The target is mRNA interferase EndoA, from Bacteria.

Target sequence: MKEKIICRGDLFYYDFGDNSGSVQSGERPVLVVQADDYNQNAPTIIVAAVTSVIKKRYLPSHIILGEEFGLKKPSMVLLEQIRTVNREDLREYIGTVDDDKLFRQINATLKKTFGLWVYKPEGKENIRCLCPKCLNDYIHNPDYIVRRLDPFAKRKDRCDKCDGDGWDYVVTDRYSSKKEKRGSNDRK
Starting binder: MLTKEERRRILLQMIDRMRRLHDQWVEIIDSGDNSDEAIARKDELERQMDAVWDEMHAFWESGQ

Predicted complex (target, then binder):
């Protein structure tokens, strides 16, 4: 019995069964997103759902696909709808997303969807040392995005705002340069 | 009557337009800009994406 060859970027049919809410149901295309090192021998494959029906709810995790990859009609892969499936449950091969630009876009989008990359392209890094008390002023403020600079650091330093001990954080403003022609340090 | 190749080309052009609209929409989301101007622009891009999506599927249906 020949084993089916499954590569990252392949499109197959898969039956999602019955699901509730926004999760996809029924037989639909899926995109293989699992690394090829695992695809060769794994009994399970990680896939993303594909749909031709938009419920008028766009997400940054959606990528438009079409007939150029073997899909019957204009479709969208939903990179936030990830599922593990059994290898033997993948049905007919449809085609492969073999466009280099789209492939890189899928990779970047998956990183963003899983929270692996949080910087704005034009964001300015602003490193501040913050104790837990002062950190709360930023973490709960929607004008800022906060991450720890080095989660493996072994020494605390003096907090920038008080005499306490703290860690270094990257604190990123959510400003747009277009809107902020006037000086605008006010909170919303 | 349009040939199969002509219909495929037109659909791919609409897909490309949809991708450009979505990319512009994502750019606004990623910027974190919550100004009234950015919100209005996001809303307009969503209206345009709805229109292009509906046009693509109507065109696809007409060739079935």
């Amino acid at each position: 019995m020949k084993e089916k060859i499954i590569c990252r970027g392949d499109l197959f049919y898969y039956d999602f069964g019955d699901n509730s809410g926004s999760v996809q149901s029924g037989e639909r295309p899926v995109l293989v997103v699992q690394a090829d090192d695992y695809n060769q021998n794994a009994p399970t494959i990680i896939v993303a759902a594909v749909t031709s029906v938009i419920k008028k709810r766009y997400l940054p995790s959606h990528i438009i696909l079409g007939e150029e990859f073997g899909l019957k009609k204009p479709s969208m892969v939903l990179l936030e709808q990830i599922r593990t499936v059994n290898r033997e449950d993948l049905r007919e091969y449809i085609g492969t997303v073999d466009d280099d630009k789209l492939f890189r876009q899928i990779n970047a989008t998956l990183k963003k969807t899983f929270g692996l990359w949080v910087y704005k392209p034009e964001g300015k890094e602003n490193i501040r040392c913050l104790c837990p008390k002062c950190l709360n002023d930023y973490i709960h403020n929607p004008d800022y995005i906060v991450r720890r600079l080095d989660p493996f650091a072994k020494r605390k330093d003096r907090c920038d705002k008080c005499d306490g001990d703290g860690w270094d954080y990257v604190v990123t403003d959510r400003y747009s340069s277009k809107k902020e022609k006037r000086g605008s340090n006010d909170r919303k | 009557m349009l040939t199969k190749e002509e219909r495929r080309r037109i659909l791919l052009q609409m897909i490309d337009r949809m991708r450009r609209l979505h990319d512009q929409w994502v750019e606004i989301i990623d910027s974190g800009d919550n100004s009234d101007e950015a919100i209005a622009r996001k809303d307009e891009l969503e209206r345009q994406m709805d229109a292009v999506w509906d046009e693509m599927h109507a065109f696809w249906e007409s060739g079935q």

Every structure here is a computed model, and every reported effect on binding comes from a computational interface score, not from an experiment.

Problem: The incumbent, meaning the best design so far, is the starting binder. The first step makes four mutations: L11I, I15L and R19I in helix 1, and D33E in the loop between the helices. Binder R19 pairs its charge with target E68, hydrogen-bonds to the backbone of I64 and lies against I64 and L102. I15 rests on target G66, while L11 and D33 make only light contact. What does the set do?

Solution: The variant scores far below the incumbent, which stays. The model finds no placement it can trust, so there are no new contacts to read. One likely factor is R19I, since isoleucine has no charge to offer E68, but four mutations together cannot be separated.

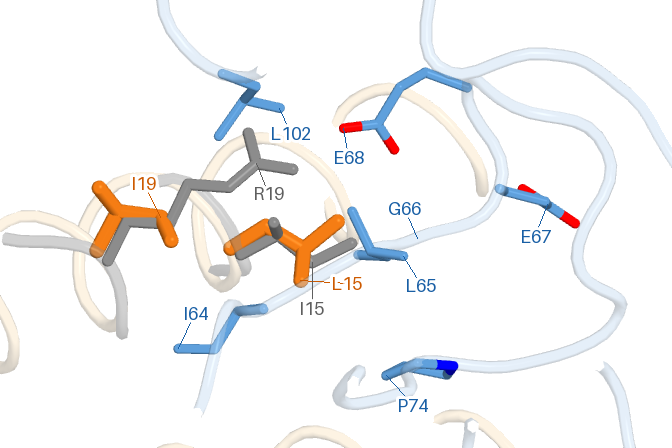
R19I and I15L laid onto the earlier pose, old side chains gray, new ones orange, and target residues, including I64, G66 and E68, blue. Each close-up shows one of several predicted models, with close polar atoms joined by dashes; the description keeps to bonds found in a majority of the models.

Problem: The next step combines I15W, D23N and I29V in helix 1 with E46D in helix 2. Binder I15 covers target G66, D23 hydrogen-bonds to Q105, I29 grazes P60, and E46 lies against Y58. Does the interface accept a much larger side chain at 15 alongside three modest swaps?

Solution: It is strongly disfavored by the calculation, and the incumbent stays. Again no reliable pose emerges. Tryptophan may simply be too bulky beside G66, though the other three mutations could share the blame.

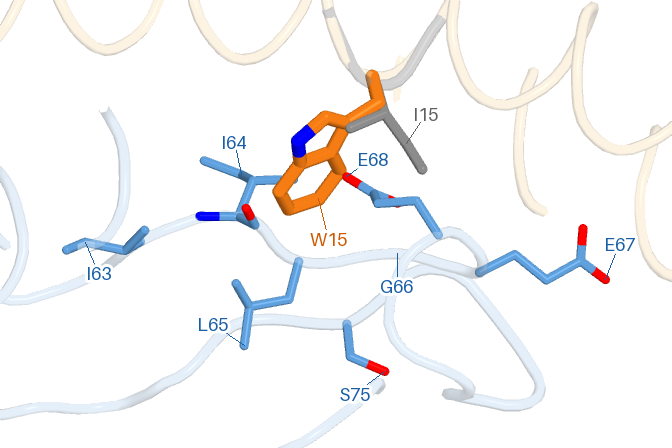
I15W laid onto the earlier pose, near target I64, G66 and E67.

Problem: M56A is made alone. Binder M56, in helix 2, rests on target P74. What follows from trimming it to a methyl group?

Solution: Predicted affinity is higher, and the M56A design becomes the incumbent. A56 only grazes P74, but binder L11 now settles against E67 and P74. In exchange, H22 loses its contact with I64 and W53 its contact with S52. The smaller side chain probably leaves room for the helices to sit differently around P74.

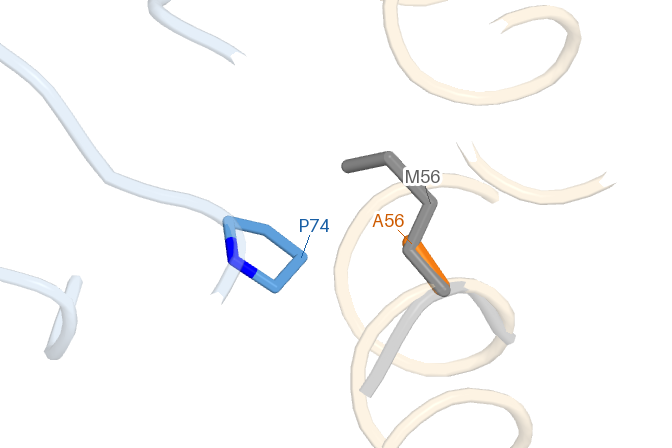
M56A in helix 2, beside target P74.

Problem: Another single mutation, W60Y, falls near the end of helix 2. Binder W60 hydrogen-bonds to the backbone of target K72 and lies on K73 and P74. Can a smaller aromatic ring with a hydroxyl do this job?

Solution: The variant comes out behind in the prediction, and the incumbent stays. The binder takes up a different pose, in which Y60 touches target L149, D150 and D168 and hydrogen-bonds to D168. Because the whole pose changes, this step says little about how tyrosine would fare at the original spot.

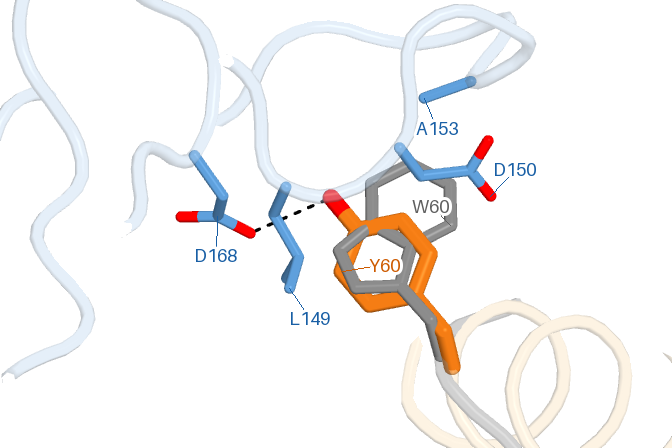
W60Y with the old binder laid onto the new pose, near target L149, D150 and D168.

Problem: Four mutations come together: I15V and R19N in helix 1, W53V and H57M in helix 2. Binder I15 touches target G66 and P74. R19 holds E68 and the backbone of I64. W53 covers I54, I64, P74, S75 and M76, and H57 hydrogen-bonds to the backbones of S52 and P74. How much of this can be replaced at once?

Solution: The set is far less likely to bind, by the model, and the incumbent stays. No dependable pose is found. Valine is much smaller than tryptophan and would cover less of that nonpolar patch, which may contribute, but the step isolates nothing.

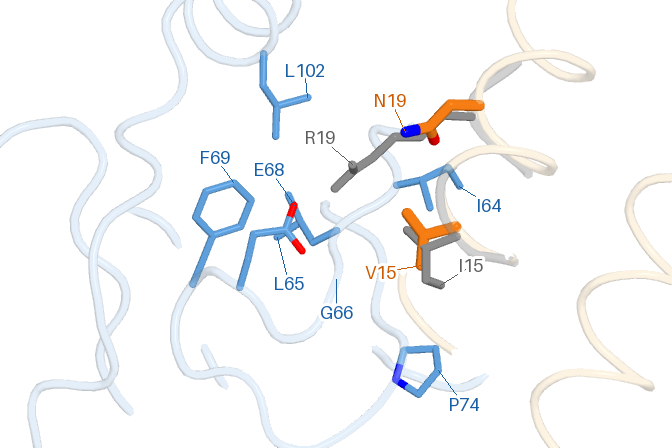
R19N and I15V laid onto the earlier pose, near target I64, G66 and E68.

Problem: This step pairs R8D and L11F in helix 1 with D54N in helix 2. Binder R8 forms a salt bridge with target E67, L11 rests on E67 and P74, and D54 forms a salt bridge with K56. What happens when one charge is reversed and another removed?

Solution: The variant scores far below the incumbent, which is kept. The model cannot place it with confidence. R8D would set a negative charge near the negative E67, a plausible source of repulsion, with the other two mutations still possible contributors.

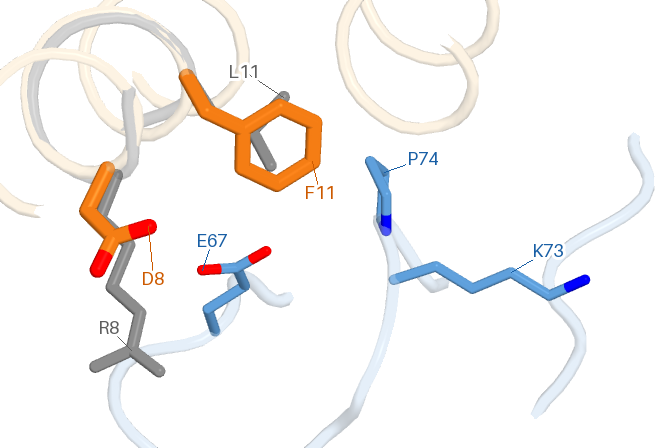
L11F and R8D laid onto the earlier pose, near target E67, K73 and P74.

Problem: W60Y returns, now with L12R, R19T and D23Y in helix 1. Binder L12 lies on target E68, R19 holds E68 and the backbone of I64, D23 hydrogen-bonds to Q105, and W60 sits over K73 and P74. Does tyrosine do better in this company?

Solution: Predicted affinity is much lower, and the incumbent stays. There is no credible pose to examine. Losing the positive charge at 19 is a likely part of the cause, since threonine cannot pair with E68.

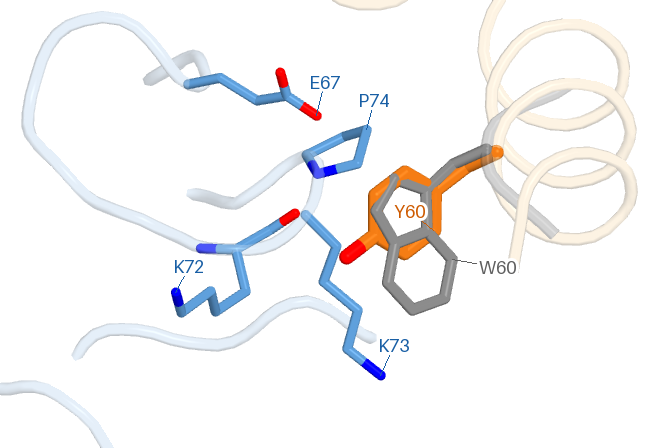
W60Y laid onto the earlier pose, near target E67, K72, K73 and P74.

Problem: Three mutations hit nonpolar contacts: L12F and V26S in helix 1, W53E in helix 2. Binder L12 lies on target E68, V26 on P60, and W53 on I54, I64, P74, S75 and M76. Will polar replacements serve there?

Solution: The calculation disfavors the set heavily, so the incumbent remains. The pose is again unreliable. W53E would put a charge against a largely nonpolar patch, which probably costs binding, though its share is unknown.

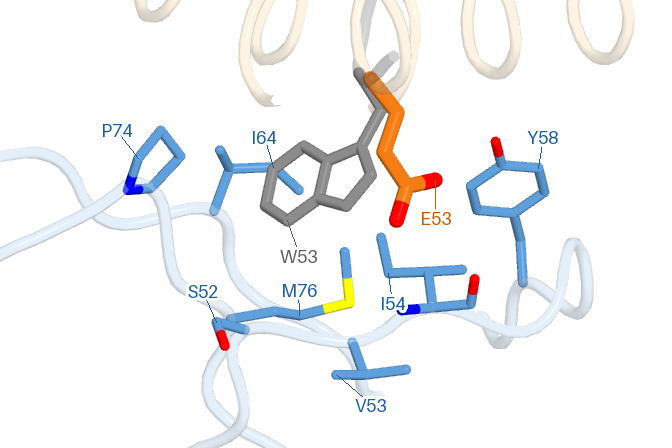
W53E laid onto the earlier pose, near target I54, I64, P74 and M76.

Problem: L11M in helix 1 joins M49D, D50N and D54S in helix 2. Binder L11 touches target E67 and P74, and M49 lies on Y58. D50 contacts K56 and hydrogen-bonds with Y58, partly through its own backbone. D54 forms a salt bridge with K56. Does it matter which of these positions carry the negative charge?

Solution: The variant falls far behind in the prediction, and the incumbent stays. No firm pose results. D50N and D54S both remove negative charge near the positive K56, which may weaken the hold there.

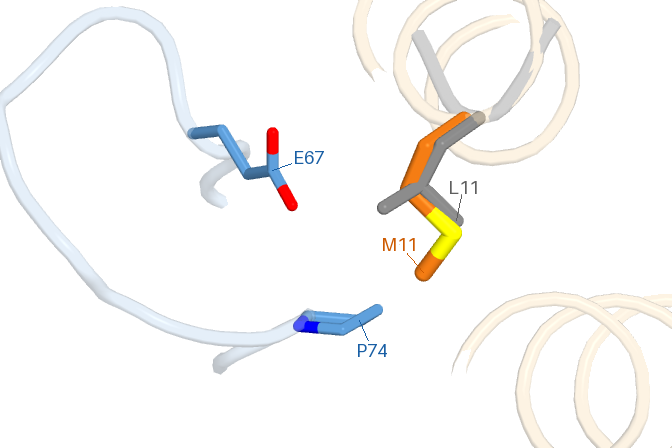
L11M laid onto the earlier pose, near target E67 and P74.

Problem: R19S is tested alone. Binder R19 forms a salt bridge with target E68, hydrogen-bonds to the backbone of I64 and lies against I64. Can a short polar side chain stand in?

Solution: It scores far below the incumbent, which stays. This single mutation is enough to leave the model without a confident placement. Serine is short and uncharged, so it probably cannot replace the pairing with E68.

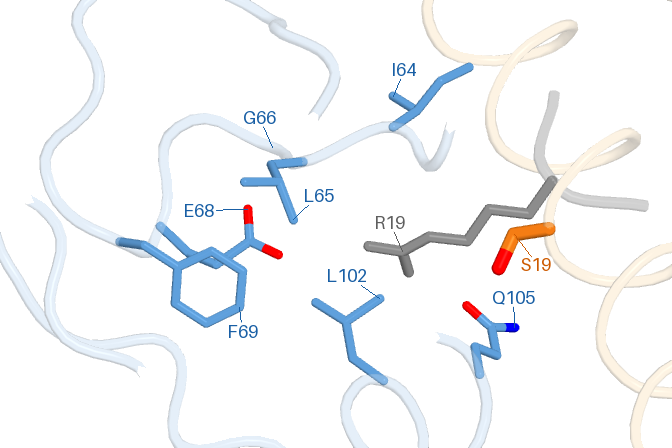
R19S in helix 1, near target I64, E68 and L102.

Problem: W60Y comes back with R8N and L11A in helix 1 and E46K in helix 2. Binder R8 forms a salt bridge with target E67, L11 touches E67 and P74, E46 grazes Y58, and W60 holds the backbone of K72 and covers K73 and P74. What is the net effect?

Solution: The four together come out ahead in the prediction and become the incumbent. The pose shifts. Y60 now touches E67, K72, K73 and P74, I15 gains I64, and H22 gains P60, while N8 and A11 only graze E67. The broader contact of Y60 may offset the lost salt bridge, but the credit belongs to the group.

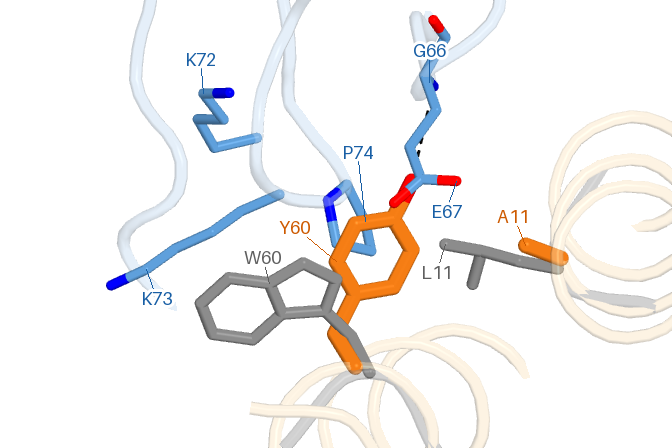
W60Y and L11A with the old binder laid onto the new pose, near target E67, K72, K73 and P74.

Problem: K4F is made alone, near the start of helix 1. Binder K4 has no steady contact with the target. Does an aromatic ring find one?

Solution: Predicted affinity is much lower, and the incumbent stays. F4 has no steady contact either, and the pose shifts. The contacts do not explain so large a drop.

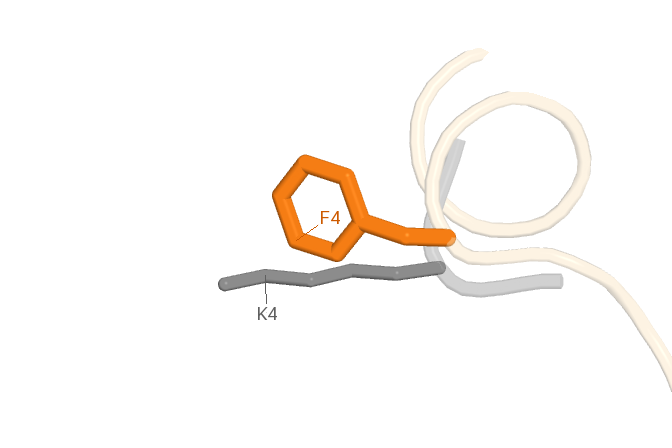
K4F in helix 1, with no target residue close enough to draw.

Problem: Three helix 2 mutations follow: D54Q, H57M and Y60W. Binder D54 forms a salt bridge with target K56. H57 hydrogen-bonds to the backbones of S52 and P74, and Y60 touches E67, K72, K73 and P74. Is tryptophan at 60 worth restoring in this setting?

Solution: The set scores below the incumbent, which stays. Q54 only grazes K56, and M57 has no steady contact. W60 regains its hydrogen bond to the backbone of K72 but no longer touches E67. Neutral glutamine cannot form the salt bridge, and methionine is a poor hydrogen-bonder, so both losses may matter.

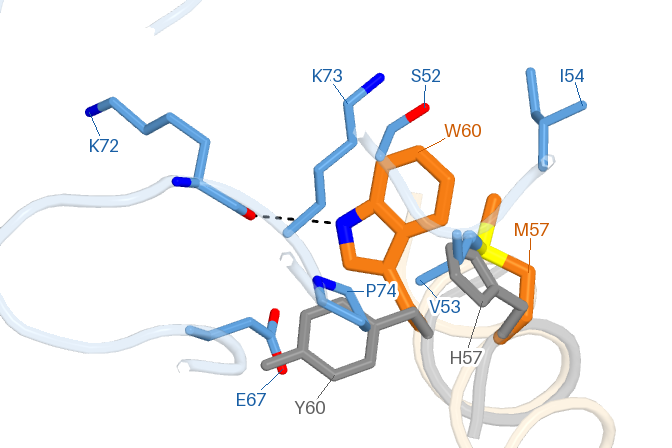
Y60W and H57M, near target S52, E67, K72 and P74.

Problem: This step makes I15V and W25F in helix 1, D33N in the loop and D36Y in helix 2. Binder I15 touches target I64, L65, G66 and P74, and W25 covers Y58, L59 and P60. D33 sits near E122, which has the same charge, and D36 touches nothing steadily. Does easing that charge pay for two smaller nonpolar side chains?

Solution: The variant is far less likely to bind, by the model, and the incumbent stays. V15 keeps only G66 and P74, and F25 keeps only L59. N33 and Y36 make no steady contact, though W53 gains S52. The reduced nonpolar coverage is a likely contributor.

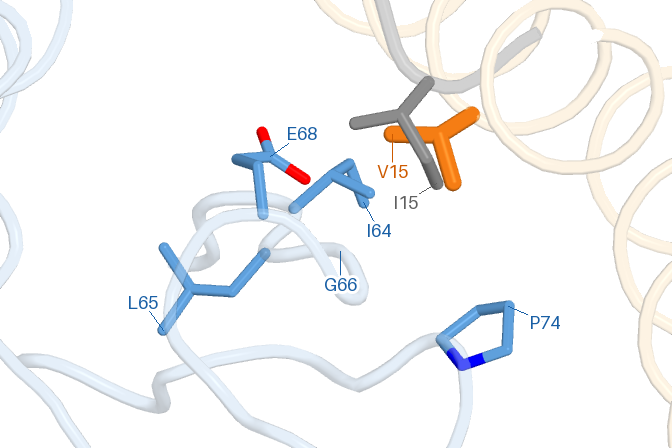
I15V in helix 1, near target I64, L65, G66 and P74.

Problem: M18Y in helix 1 joins H57E and Y60T in helix 2. Binder M18 lies on target Y58 and I64, H57 hydrogen-bonds to the backbones of S52 and P74, and Y60 covers E67, K72, K73 and P74. Does position 60 need its ring?

Solution: The set is strongly disfavored by the calculation, leaving the incumbent in place. No trustworthy pose appears. Threonine is small and has no ring, so it would probably cover less of that surface, but the step does not single it out.

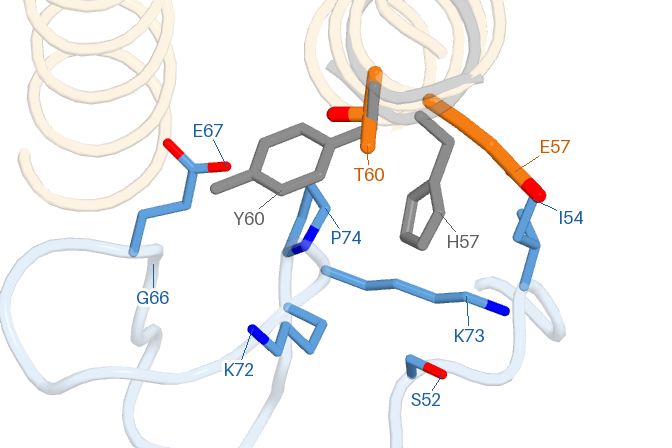
Y60T and H57E laid onto the earlier pose, near target S52, E67, K73 and P74.

Problem: K4F is tried again on the same incumbent, now with Q13P and D16K, all in helix 1. None of the three original binder residues has a steady contact with the target. Does the company change the result?

Solution: Predicted affinity is higher, and this design becomes the incumbent. F4 now lies on target E67 and E68, and binder R7 forms a salt bridge with E67. I29 touches T172 and hydrogen-bonds to it through its own backbone. Since K4F alone fares badly, the gain depends on Q13P, D16K or both, perhaps through a change in how helix 1 sits.

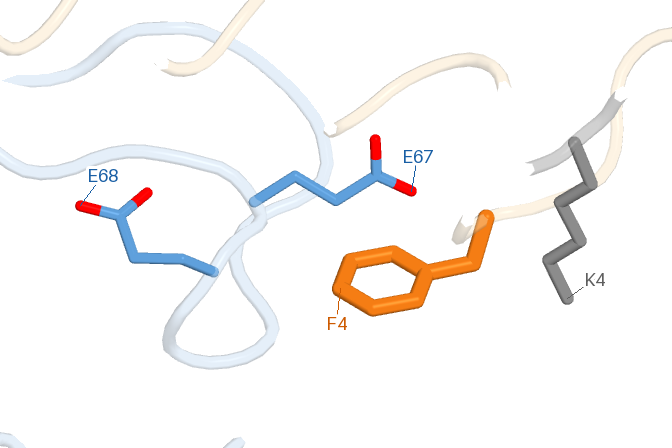
K4F with the old binder laid onto the new pose, near target E67 and E68.

Problem: D50E is made alone in helix 2. Binder D50 touches target K56 and hydrogen-bonds with Y58, partly through its own backbone. The charge stays the same and the side chain grows slightly. Is charge all that counts?

Solution: The variant scores far below the incumbent, which stays. E50 only grazes I54. H22 moves its hydrogen bond from the backbone of L59 to Y58 and loses H62, F4 loses E68, and S31 gains E122. With charge unchanged, the extra length is the likely problem.

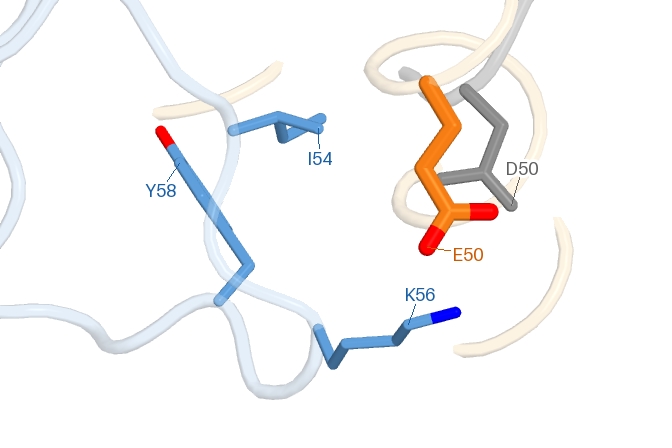
D50E in helix 2, near target I54, K56 and Y58.

The best design overall is therefore the one carrying K4F, R8N, L11A, Q13P, D16K, E46K, M56A and W60Y, and its predicted affinity is far higher than the starting binder's.

Final binder: MLTFEERNRIALPMIKRMRRLHDQWVEIIDSGDNSDEAIARKDELKRQMDAVWDEAHAFYESGQ

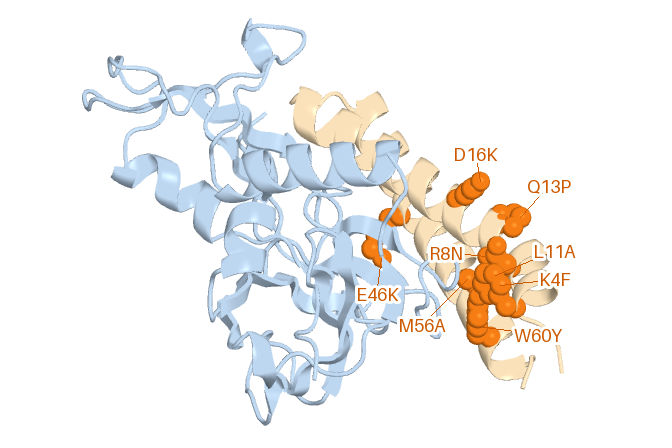
The whole final complex, target pale blue and binder pale orange, with the side chains that differ from the start as orange spheres.

What does this target want from a binder? The predictions most clearly favor arginine at 19, facing target E68 and the backbone of I64, and aspartate at 50, beside K56 and Y58. Single mutations at both cost a great deal, so avoid losing the charge at 19 or lengthening the side chain at 50. At 56, beside P74, a small residue is favored over methionine.

Other lessons are more tentative, because the mutations came in groups. Nonpolar side chains at 15, 18, 25, 26 and 53 cover the target's patch of I54, Y58, L59, P60, I64, P74 and M76, and no set that shrinks them or makes them polar succeeds. A negative charge at 54 suits K56, and histidine at 57 suits the backbones of S52 and P74. Position 60 seems to want an aromatic ring, but whether tyrosine or tryptophan is better depends on the rest of the design. Near E67 and E68, a negative charge at 8 looks risky, while neutral asparagine is tolerated. Phenylalanine at 4 is favored only in the company of Q13P and D16K, a reminder that a mutation's predicted value belongs to its setting.